# Tuning an antibody against a RelE/StbE toxin

The target is a RelE/StbE-family mRNA interferase, the toxin of a type II toxin-antitoxin system from Hyphomicrobiales. The site combines a strand and long loop near its N-terminus, neighboring helices, and an acidic patch further along the chain.

Target sequence: MPTRTRTAVYPCATSGKSSALNISFTADALADLENIHGFISEHDRQSAQNTIARILQSIAMLEQFPLIGRPGRVRSTRELTIPGLPYFAVYRIASETEVDVIGVLHTRMIYPRQDH

Starting antibody Fv: VH: DVQLQESGPSLVKPSQTLSLTCSVTGDSVANRSLSWIRKFPGNRLEYMGYVNTDGNPTYNPSLKSRISITRDTSKNQYYLDLNSVTTEDTATYYCANRSLAYWGQGTLVTVSA VL: DIVLTQSPATLSVTPGNSVSLSCRASQSVLGFLHWYQQKSHESPRLLIKAASMLLSGIPSRFSGSGSGTDFTLSINSVETEDFGMYFCQQSYTEPFTFGGGTKLEIK

Backbone model:
């Protein structure tokens, strides 16, 4: 995946704890979030804000509990269902200290993606 | 818990290299990323760059020709070198984790002839 | 680089009153906008991450909202310990950038 780069980071919720993992978002994951936000905000900007906030809050749990997602449909990935929303996050545990969020998908979308 | 502390000279002459150390206690740096940030007079903050867990740095393009961020995992230390400084590099320098959630105390470096 | 514009530059308030601080991004940062407090002679302290998530140990009188380009930090019933500088910071695109700050001072 040499053409994919991490473009965003997510601050650790716990101050100074060595067991907490950094969360990074790939370009694909950010594009997924942009699409979700744009799609909802055409009708309700507040709902788009709330949806993004709830997705990010659920993903924040991976800082301390990286194994709470299910083993994913794609090898070496895990999937975290976003409570109360029809979305799930696809992530991988990249190292002892890093989690990469590689997608945020609607539960009715076709996954895995065809160009992967 | 992790503590970060910056150290180095408080006065540097123009054209010299500014060299700072970030010492980490309460954790090992071998698997950690670390960032450097500076605050200029007038309250402007600038993200300078970071070094990732495998020792590879990423720099703010505005500094890329002058900056070096390195580490020594055996000493639990990270280093900032900024070459060819001018008076415009006078600032308080901070180290912080990659995501900027926790910061060292900061050290003021004055660049003066 | 993404420019973060904070307003107002200075906000004078009597303790007990509520305030809101604005941060506007030159392009969307989605929800990757964070708020810091910095008091005199101290390091920045993270208050709110991802627009609205209050960090543990931060008083509940602080709250944040917004997404995309427009963000607000609110302090309900300001206390004397709240005076100082407030900065927003985006982590959507490198290089990460900070706003110019809002100084909250006693009226």
């Amino acid at each position: 995946m040499p053409t994919r780069t991490r473009t965003a980071v997510y601050p650790c919720a716990t101050s100074g704890k060595s067991s907490a993992l950094n969360i990074s978002f790939t370009a694909d994951a950010l594009a997924d979030l942009e699409n979700i936000h744009g799609f909802i905000s055409e009708h309700d900007r507040q709902s788009a804000q709330n949806t993004i906030a709830r997705i990010l809050q659920s993903i924040a749990m991976l800082e301390q509990f990286p194994l709470i997602g299910r083993p994913g449909r794609v090898r070496s990935t895990r999937e975290l269902t976003i409570p109360g929303l029809p979305y799930f996050a696809v992530y991988r545990i990249a190292s002892e200290t890093e989690v990469d969020v590689i997608g945020v998908l609607h539960t009715r979308m076709i996954y895995p993606r065809q160009d992967h | 818990d992790v503590q970060l502390q910056e150290s180095g000279p408080s006065l540097v002459k123009p054209s010299q290299t500014l060299s700072l150390t970030c010492s980490v206690t309460g954790d090992s740096v071998a698997n950690r990323s670390l960032s450097w940030i500076r605050k200029f007079p007038g309250n402007r903050l600038e993200y300078m760059g970071y070094v990732n867990t495998d020792g590879n740095p990423t720099y703010n393009p505005s500094l890329k020709s002058r900056i070096s961020i390195t580490r020594d995992t055996s000493k639990n230390q990270y280093y900032l070198d900024l070459n060819s400084v001018t008076t415009e590099d006078t600032a308080t320098y901070y180290c912080a984790n990659r995501s900027l959630a926790y910061w060292g105390q900061g050290t003021l470096v004055t660049v003066s002839a | 680089d993404i420019v973060l514009t904070q307003s107002p530059a200075t906000l004078s308030v009597t303790p007990g009153n509520s305030v809101s601080l604005s941060c506007r991004a030159s392009q969307s940062v989605l929800g990757f906008l964070h708020w810091y407090q910095q008091k005199s002679h101290e390091s920045p302290r993270l208050l709110i991450k991802a627009a609205s998530m209050l960090l543990s140990g931060i008083p509940s009188r602080f709250s944040g909202s917004g997404s995309g380009t427009d963000f607000t930090l609110s302090i309900n019933s300001v206390e004397t310990e709240d005076f100082g500088m407030y900065f927003c910071q985006q982590s959507y695109t490198e290089p990460f950038t900070f706003g110019g700050g809002t100084k909250l001072e006693i009226k």

Numbering runs sequentially along each chain, and residues without a heavy-chain or light-chain label belong to the target. All structures and binding outcomes here are computed, and none has been measured. Each mutant is compared with the baseline, the best design so far.

## Heavy-chain N97T

Modelled against the target, the N97T mutant shows essentially no change in affinity. Heavy-chain Asn97, in CDR-H3, only grazes Cys12, and threonine makes no lasting contact, so little seems to be at stake. The baseline stays.

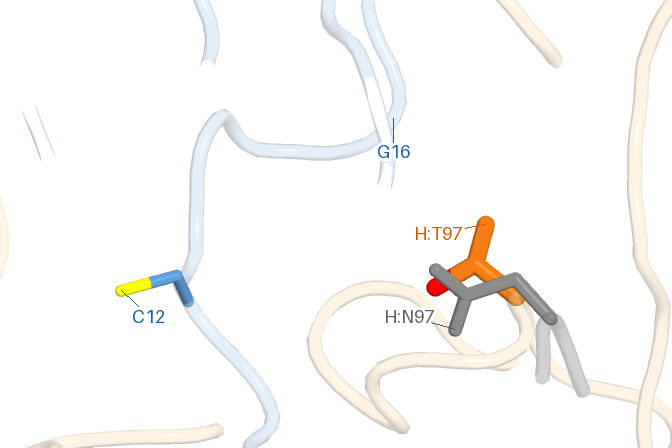
Heavy-chain N97T, with the old side chain gray, the new one orange, and target Cys12 and Gly16 blue. Only one of the repeated predictions is pictured each time, with dashes for its possible hydrogen bonds; some don't hold up in repeat predictions, and the text doesn't count them.

## Heavy-chain R98P and light-chain Y92H

Our model suggests that this pair greatly hinders recognition. In the baseline, heavy-chain Arg98 rests against Val9, while light-chain Tyr92 touches target Leu30 and hydrogen-bonds to Glu34. The mutant cannot be placed reliably. Proline may distort CDR-H3, but neither swap is tested alone.

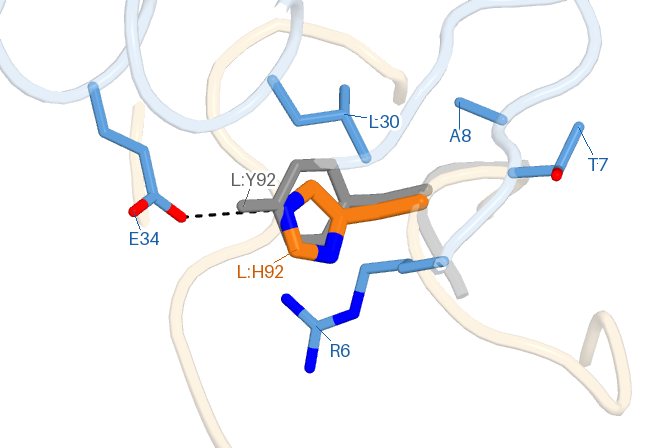
Light-chain Y92H near target Leu30 and Glu34.

## Heavy-chain Y102R and light-chain Y92I

If these swaps are made, the antibody is predicted to bind worse. Heavy-chain Tyr102 lies against Ser15 and Gly16, whereas arginine only skims that loop. Light-chain Ile92 still meets target Leu30 but has no hydroxyl to offer Glu34. Either loss could matter.

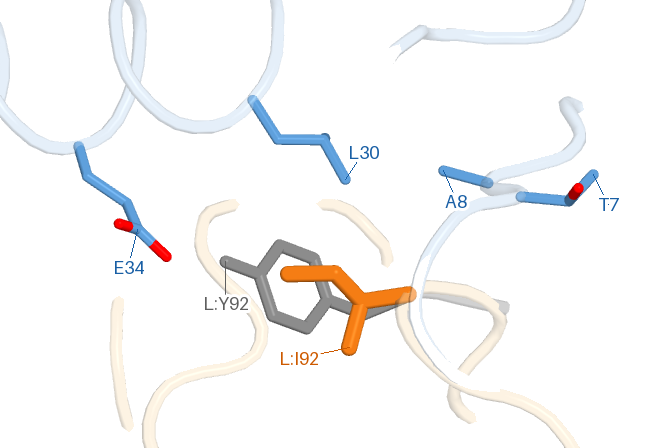
Light-chain Y92I near target Leu30 and Glu34.

## Heavy-chain S99E

After S99E, the antibody is expected to bind tighter. Heavy-chain Ser99 touches Pro11 and hydrogen-bonds to the Cys12 backbone. Glutamate gives up that bond but reaches across Val9, Tyr10, Pro11 and Asn22. The wider contact apparently outweighs the like charge of nearby target Glu98. This mutant becomes the baseline.

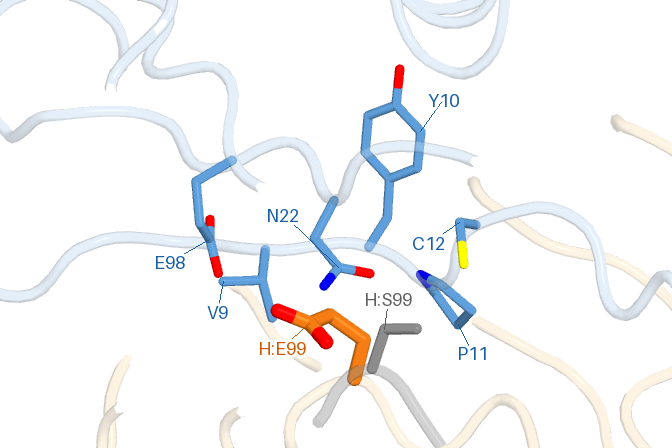
Heavy-chain S99E with target Val9, Tyr10, Pro11, Asn22 and Glu98.

## Heavy-chain N31R and A101G

This mutant shows a computed gain in affinity. In CDR-H1, heavy-chain Arg31 keeps asparagine's backbone hydrogen bond to Thr97, adding a salt bridge with Glu96 and a bond to the Ser18 backbone. Heavy-chain Gly101 loses most of alanine's contact with Pro11. A long, positive side chain plausibly suits the acidic patch, though the swaps cannot be separated. Both carry forward.

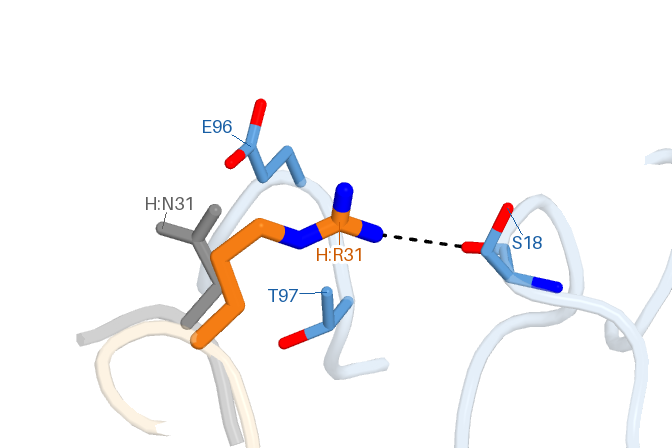
Heavy-chain N31R with target Ser18, Glu96 and Thr97.

## Heavy-chain R32L and Y102V

Our model suggests that these swaps hinder recognition. Heavy-chain Arg32 hydrogen-bonds to the backbone of Ser18 and Ala20 and leans on Thr97, while heavy-chain Tyr102 covers Ser15 and Gly16. The shorter, nonpolar replacements appear unable to reach the loop, and neither holds a contact.

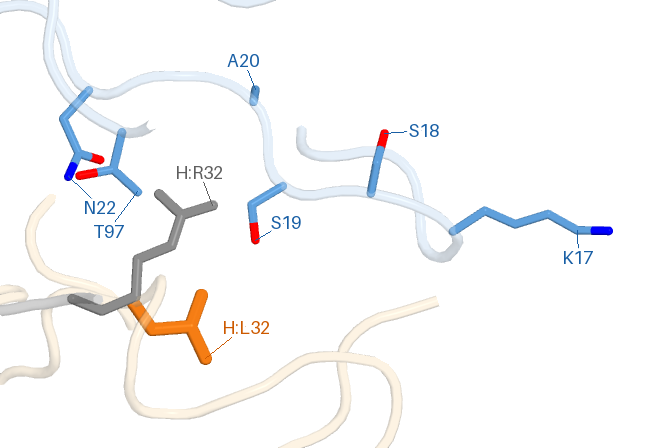
Heavy-chain R32L near target Ser18, Ala20 and Thr97.

## Heavy-chain G101L and light-chain K49L

With both leucines, the antibody is predicted to bind far worse. Light-chain Lys49, a framework residue, forms a salt bridge with Glu63 and hydrogen-bonds to the Pro11 backbone. A leucine side chain can do neither. Replacing heavy-chain Gly101 might also crowd Pro11, but there is no dependable structure to check.

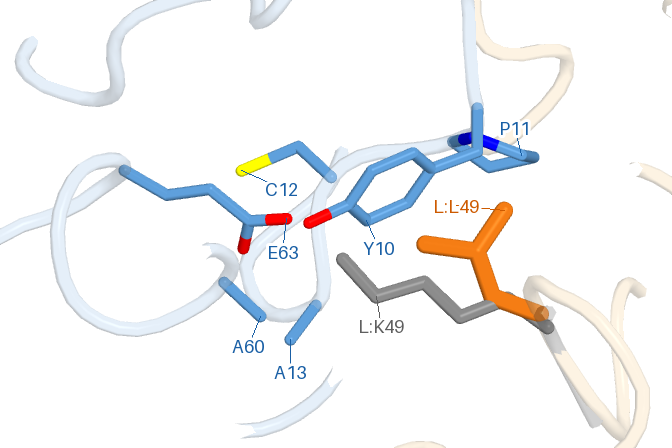
Light-chain K49L laid onto the baseline pose, near target Pro11 and Glu63.

## Heavy-chain R32H and light-chain S91V

After these swaps, much looser binding is expected. Heavy-chain His32 loses arginine's hold on the loop, and heavy-chain Arg31 loses its salt bridge. In CDR-L3, light-chain Val91 still touches Val9, but serine's hydrogen bonds to that strand's backbone disappear. Both spots seem to need polar partners for exposed backbone.

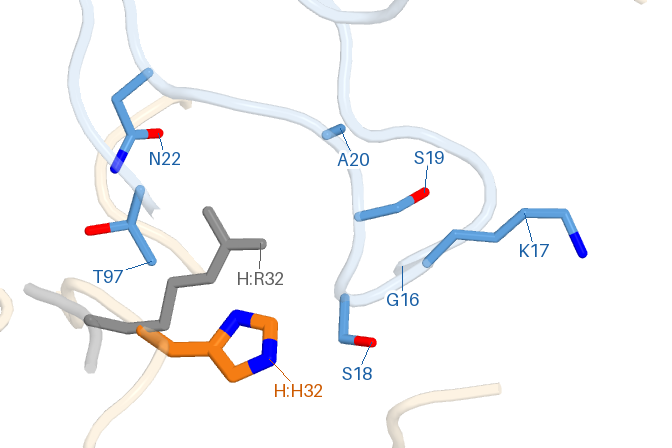
Heavy-chain R32H near target Ser18, Ala20 and Thr97.

## Heavy-chain R32N and E99N

This mutant shows a predicted loss in affinity. Heavy-chain Asn99 keeps most of glutamate's contacts and adds hydrogen bonds to Asn22 and the Tyr10 backbone. However, heavy-chain Asn32 lets go of Ser18 and Ala20, and heavy-chain Val2 leaves Gly16 and Ser18. Releasing the loop may cost more than the new bonds return.

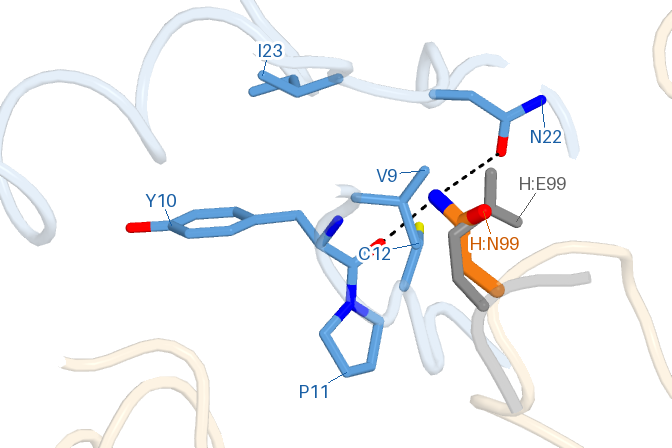
Heavy-chain E99N with target Val9, Tyr10, Pro11 and Asn22.

## Heavy-chain E99K and light-chain K49M

Our model suggests that this pair severely hinders recognition. Methionine resembles light-chain Lys49 in shape but lacks the charge that pairs with Glu63. The heavy-chain swap reverses a charge beside Val9 and Tyr10. With no trustworthy complex, the cause remains uncertain.

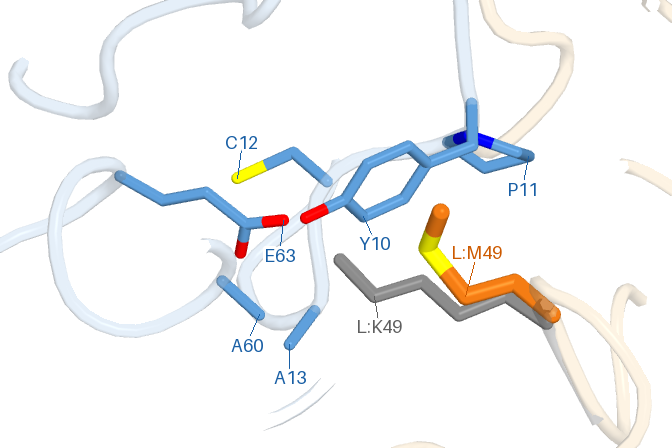
Light-chain K49M laid onto the baseline pose, near target Pro11 and Glu63.

## Light-chain F32Y and S91E

If both swaps are made, predicted binding is far worse. Light-chain Phe32, in CDR-L1, sits among Ala8, Tyr10, Phe25, Leu30 and Leu33, and light-chain Ser91 fits against Val9. A hydroxyl in that greasy patch, or a bulky acid against the strand, could be costly, though the mutant's position is unresolved.

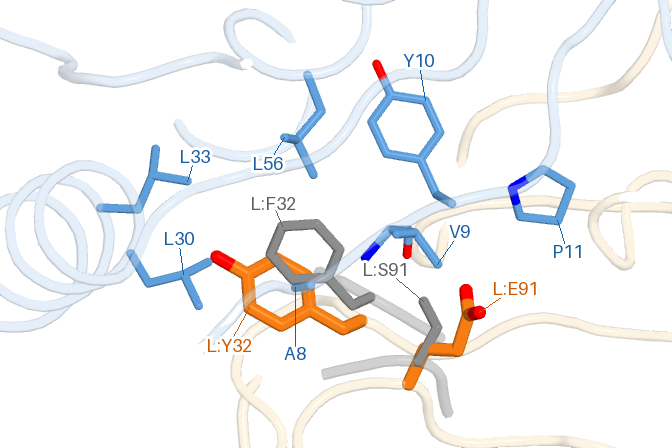
Light-chain F32Y and S91E laid onto the baseline pose, near target Val9, Leu30 and Leu33.

## Heavy-chain E99H

After E99H, the antibody is expected to bind more loosely. Histidine touches the same residues as glutamate, so local contacts do not explain the result. The effect may be indirect, since heavy-chain Arg31 loses its bond to Ser18 and its packing against Thr97.

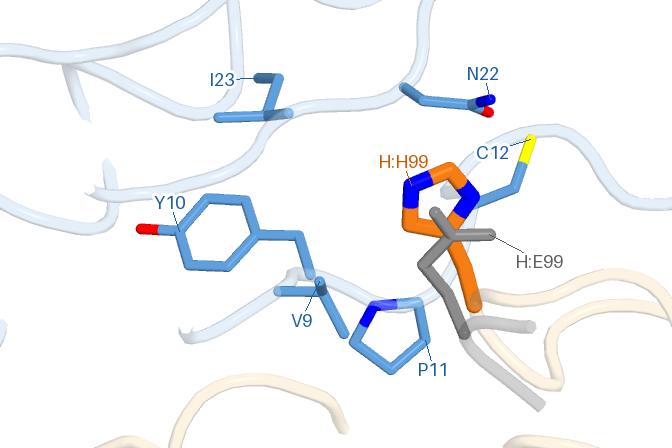
Heavy-chain E99H with target Val9, Tyr10, Pro11 and Asn22.

## Heavy-chain R31K and light-chain L30G

This mutant shows a large computed loss in affinity. Lysine keeps the charge of heavy-chain Arg31 but lacks its branched hydrogen-bonding tip. Glycine removes the side chain that light-chain Leu30 sets against Leu33, Glu34 and His37. Either could be responsible, and the model finds no convincing arrangement.

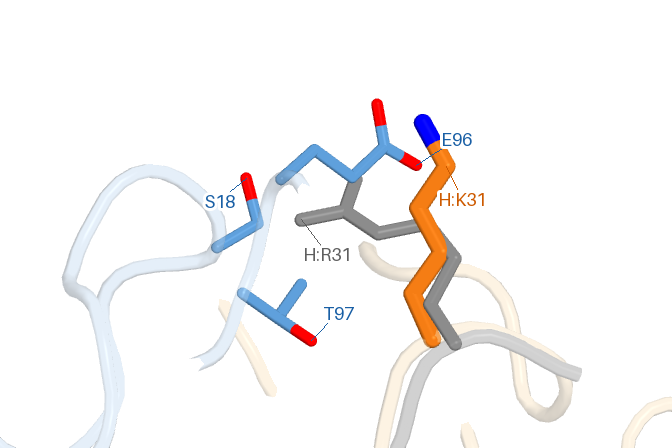
Heavy-chain R31K laid onto the baseline pose, near target Ser18, Glu96 and Thr97.

## Heavy-chain R32L

Our model suggests that R32L alone hinders recognition. The bonds to Ser18 and Ala20 vanish, and heavy-chain Arg31 loses its backbone bond to Thr97. This isolates the value of heavy-chain Arg32, which seems both to grip the loop and to steady its neighbor.

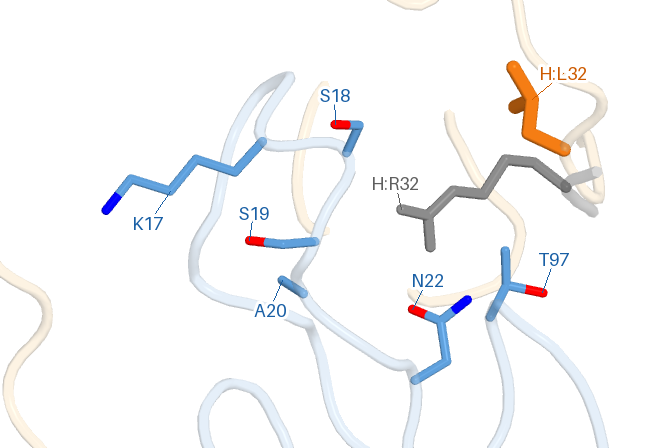
Heavy-chain R32L beside target Ser18, Ala20 and Thr97.

## Light-chain L30I and Y92K

With these swaps, the antibody is predicted to bind better. Light-chain Ile30 keeps Leu33 and Glu34 and trades His37 for Ile52, a natural hydrophobic partner. Light-chain Lys92 loses tyrosine's hydrogen bonds to Arg6 and Glu34 and only brushes the target. Improved packing may explain the gain, but neither swap is isolated. Both join the baseline.

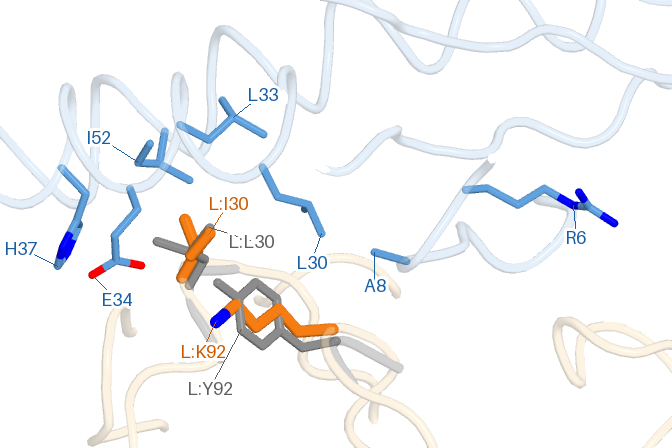
Light-chain L30I and Y92K with target Arg6, Leu33, Glu34, His37 and Ile52.

## Light-chain I30Q

After I30Q, the antibody is expected to bind far more loosely. Glutamine hydrogen-bonds to the backbone of target Leu30 but abandons Leu33, Glu34 and Ile52. Light-chain Phe32 also loses Leu33. A polar bond appears to be a poor substitute for hydrophobic packing here.

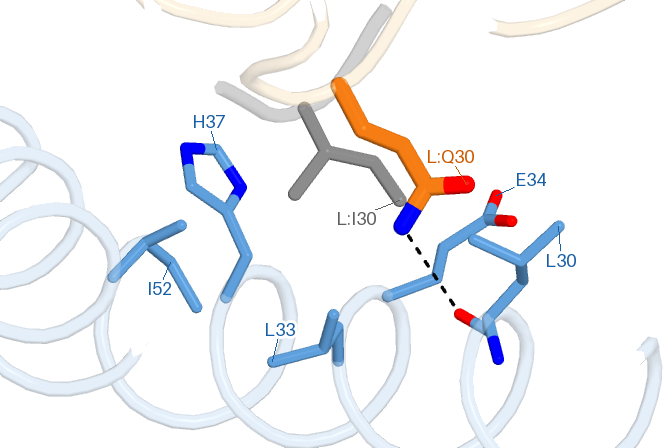
Light-chain I30Q with target Leu30, Leu33, Glu34 and Ile52.

## Heavy-chain R98Y and light-chain F32M

This mutant shows a modelled loss in affinity. Heavy-chain Tyr98 settles against Val9, which arginine now only grazes. Light-chain Met32 keeps Ala8, Phe25 and Leu56 but misses Tyr10, Leu30 and Leu33, suggesting that a flexible chain fills this patch less well than a broad ring.

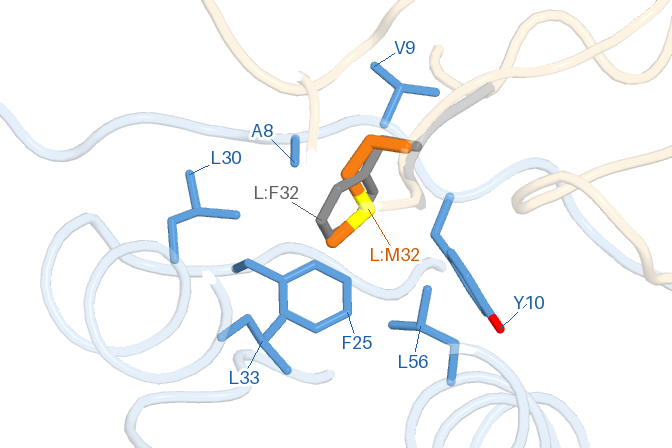
Light-chain F32M among target Tyr10, Phe25, Leu30, Leu33 and Leu56.

## Heavy-chain E99N and light-chain G31L

Our model suggests that this pair strongly hinders recognition. Light-chain Leu31 presses against Ile52 and Ala53, where glycine made little contact, and light-chain Ile30 loses Ile52. Heavy-chain Asn99 meets Pro11 and Cys12 instead of Val9, Tyr10 and Asn22. Added bulk may shift the interface, though either swap could contribute.

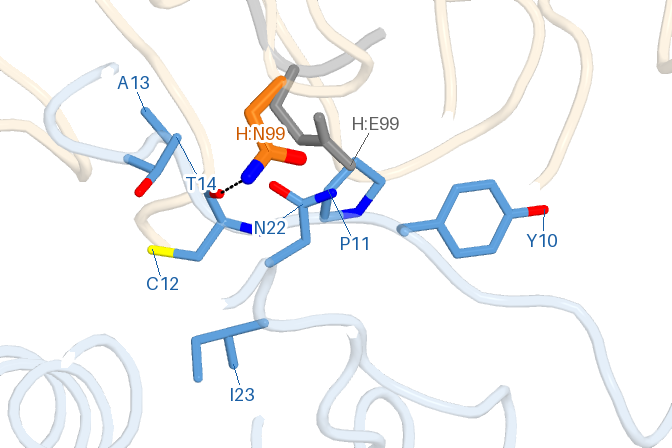
Heavy-chain E99N with target Tyr10, Pro11, Cys12 and Asn22.

## The resulting design

The best design carries heavy-chain N31R, S99E and A101G with light-chain L30I and Y92K. It is predicted to bind far better than the starting antibody, with a confidently modelled interface.

Final sequence: VH: DVQLQESGPSLVKPSQTLSLTCSVTGDSVARRSLSWIRKFPGNRLEYMGYVNTDGNPTYNPSLKSRISITRDTSKNQYYLDLNSVTTEDTATYYCANRELGYWGQGTLVTVSA VL: DIVLTQSPATLSVTPGNSVSLSCRASQSVIGFLHWYQQKSHESPRLLIKAASMLLSGIPSRFSGSGSGTDFTLSINSVETEDFGMYFCQQSKTEPFTFGGGTKLEIK

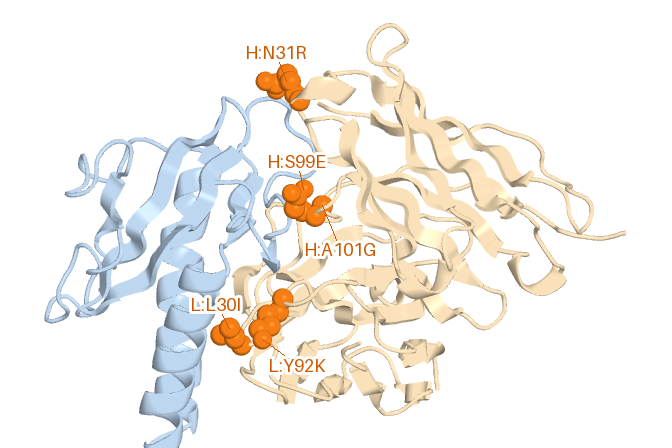
The final complex, with the target pale blue, the antibody pale orange and changed side chains as orange spheres.

## What this target wants

On the heavy chain, the predictions favor arginines at 31 and 32, which reach the loop backbone around Ser18 and the Glu96–Thr97 patch. At 99, they prefer glutamate to serine or histidine against Val9, Tyr10 and Asn22.

On the light chain, they favor a branched hydrophobic residue at 30 and phenylalanine at 32 against the helices. They also favor a small serine at 91 for the Val9 backbone and lysine at 49 for Glu63. Support for light-chain positions 32, 49 and 91 comes only from paired swaps.

The predictions argue against shortening heavy-chain Arg32 or putting polar glutamine at light-chain 30. More tentatively, they discourage neutralizing light-chain Lys49 or adding bulk at light-chain 31 or heavy-chain 101.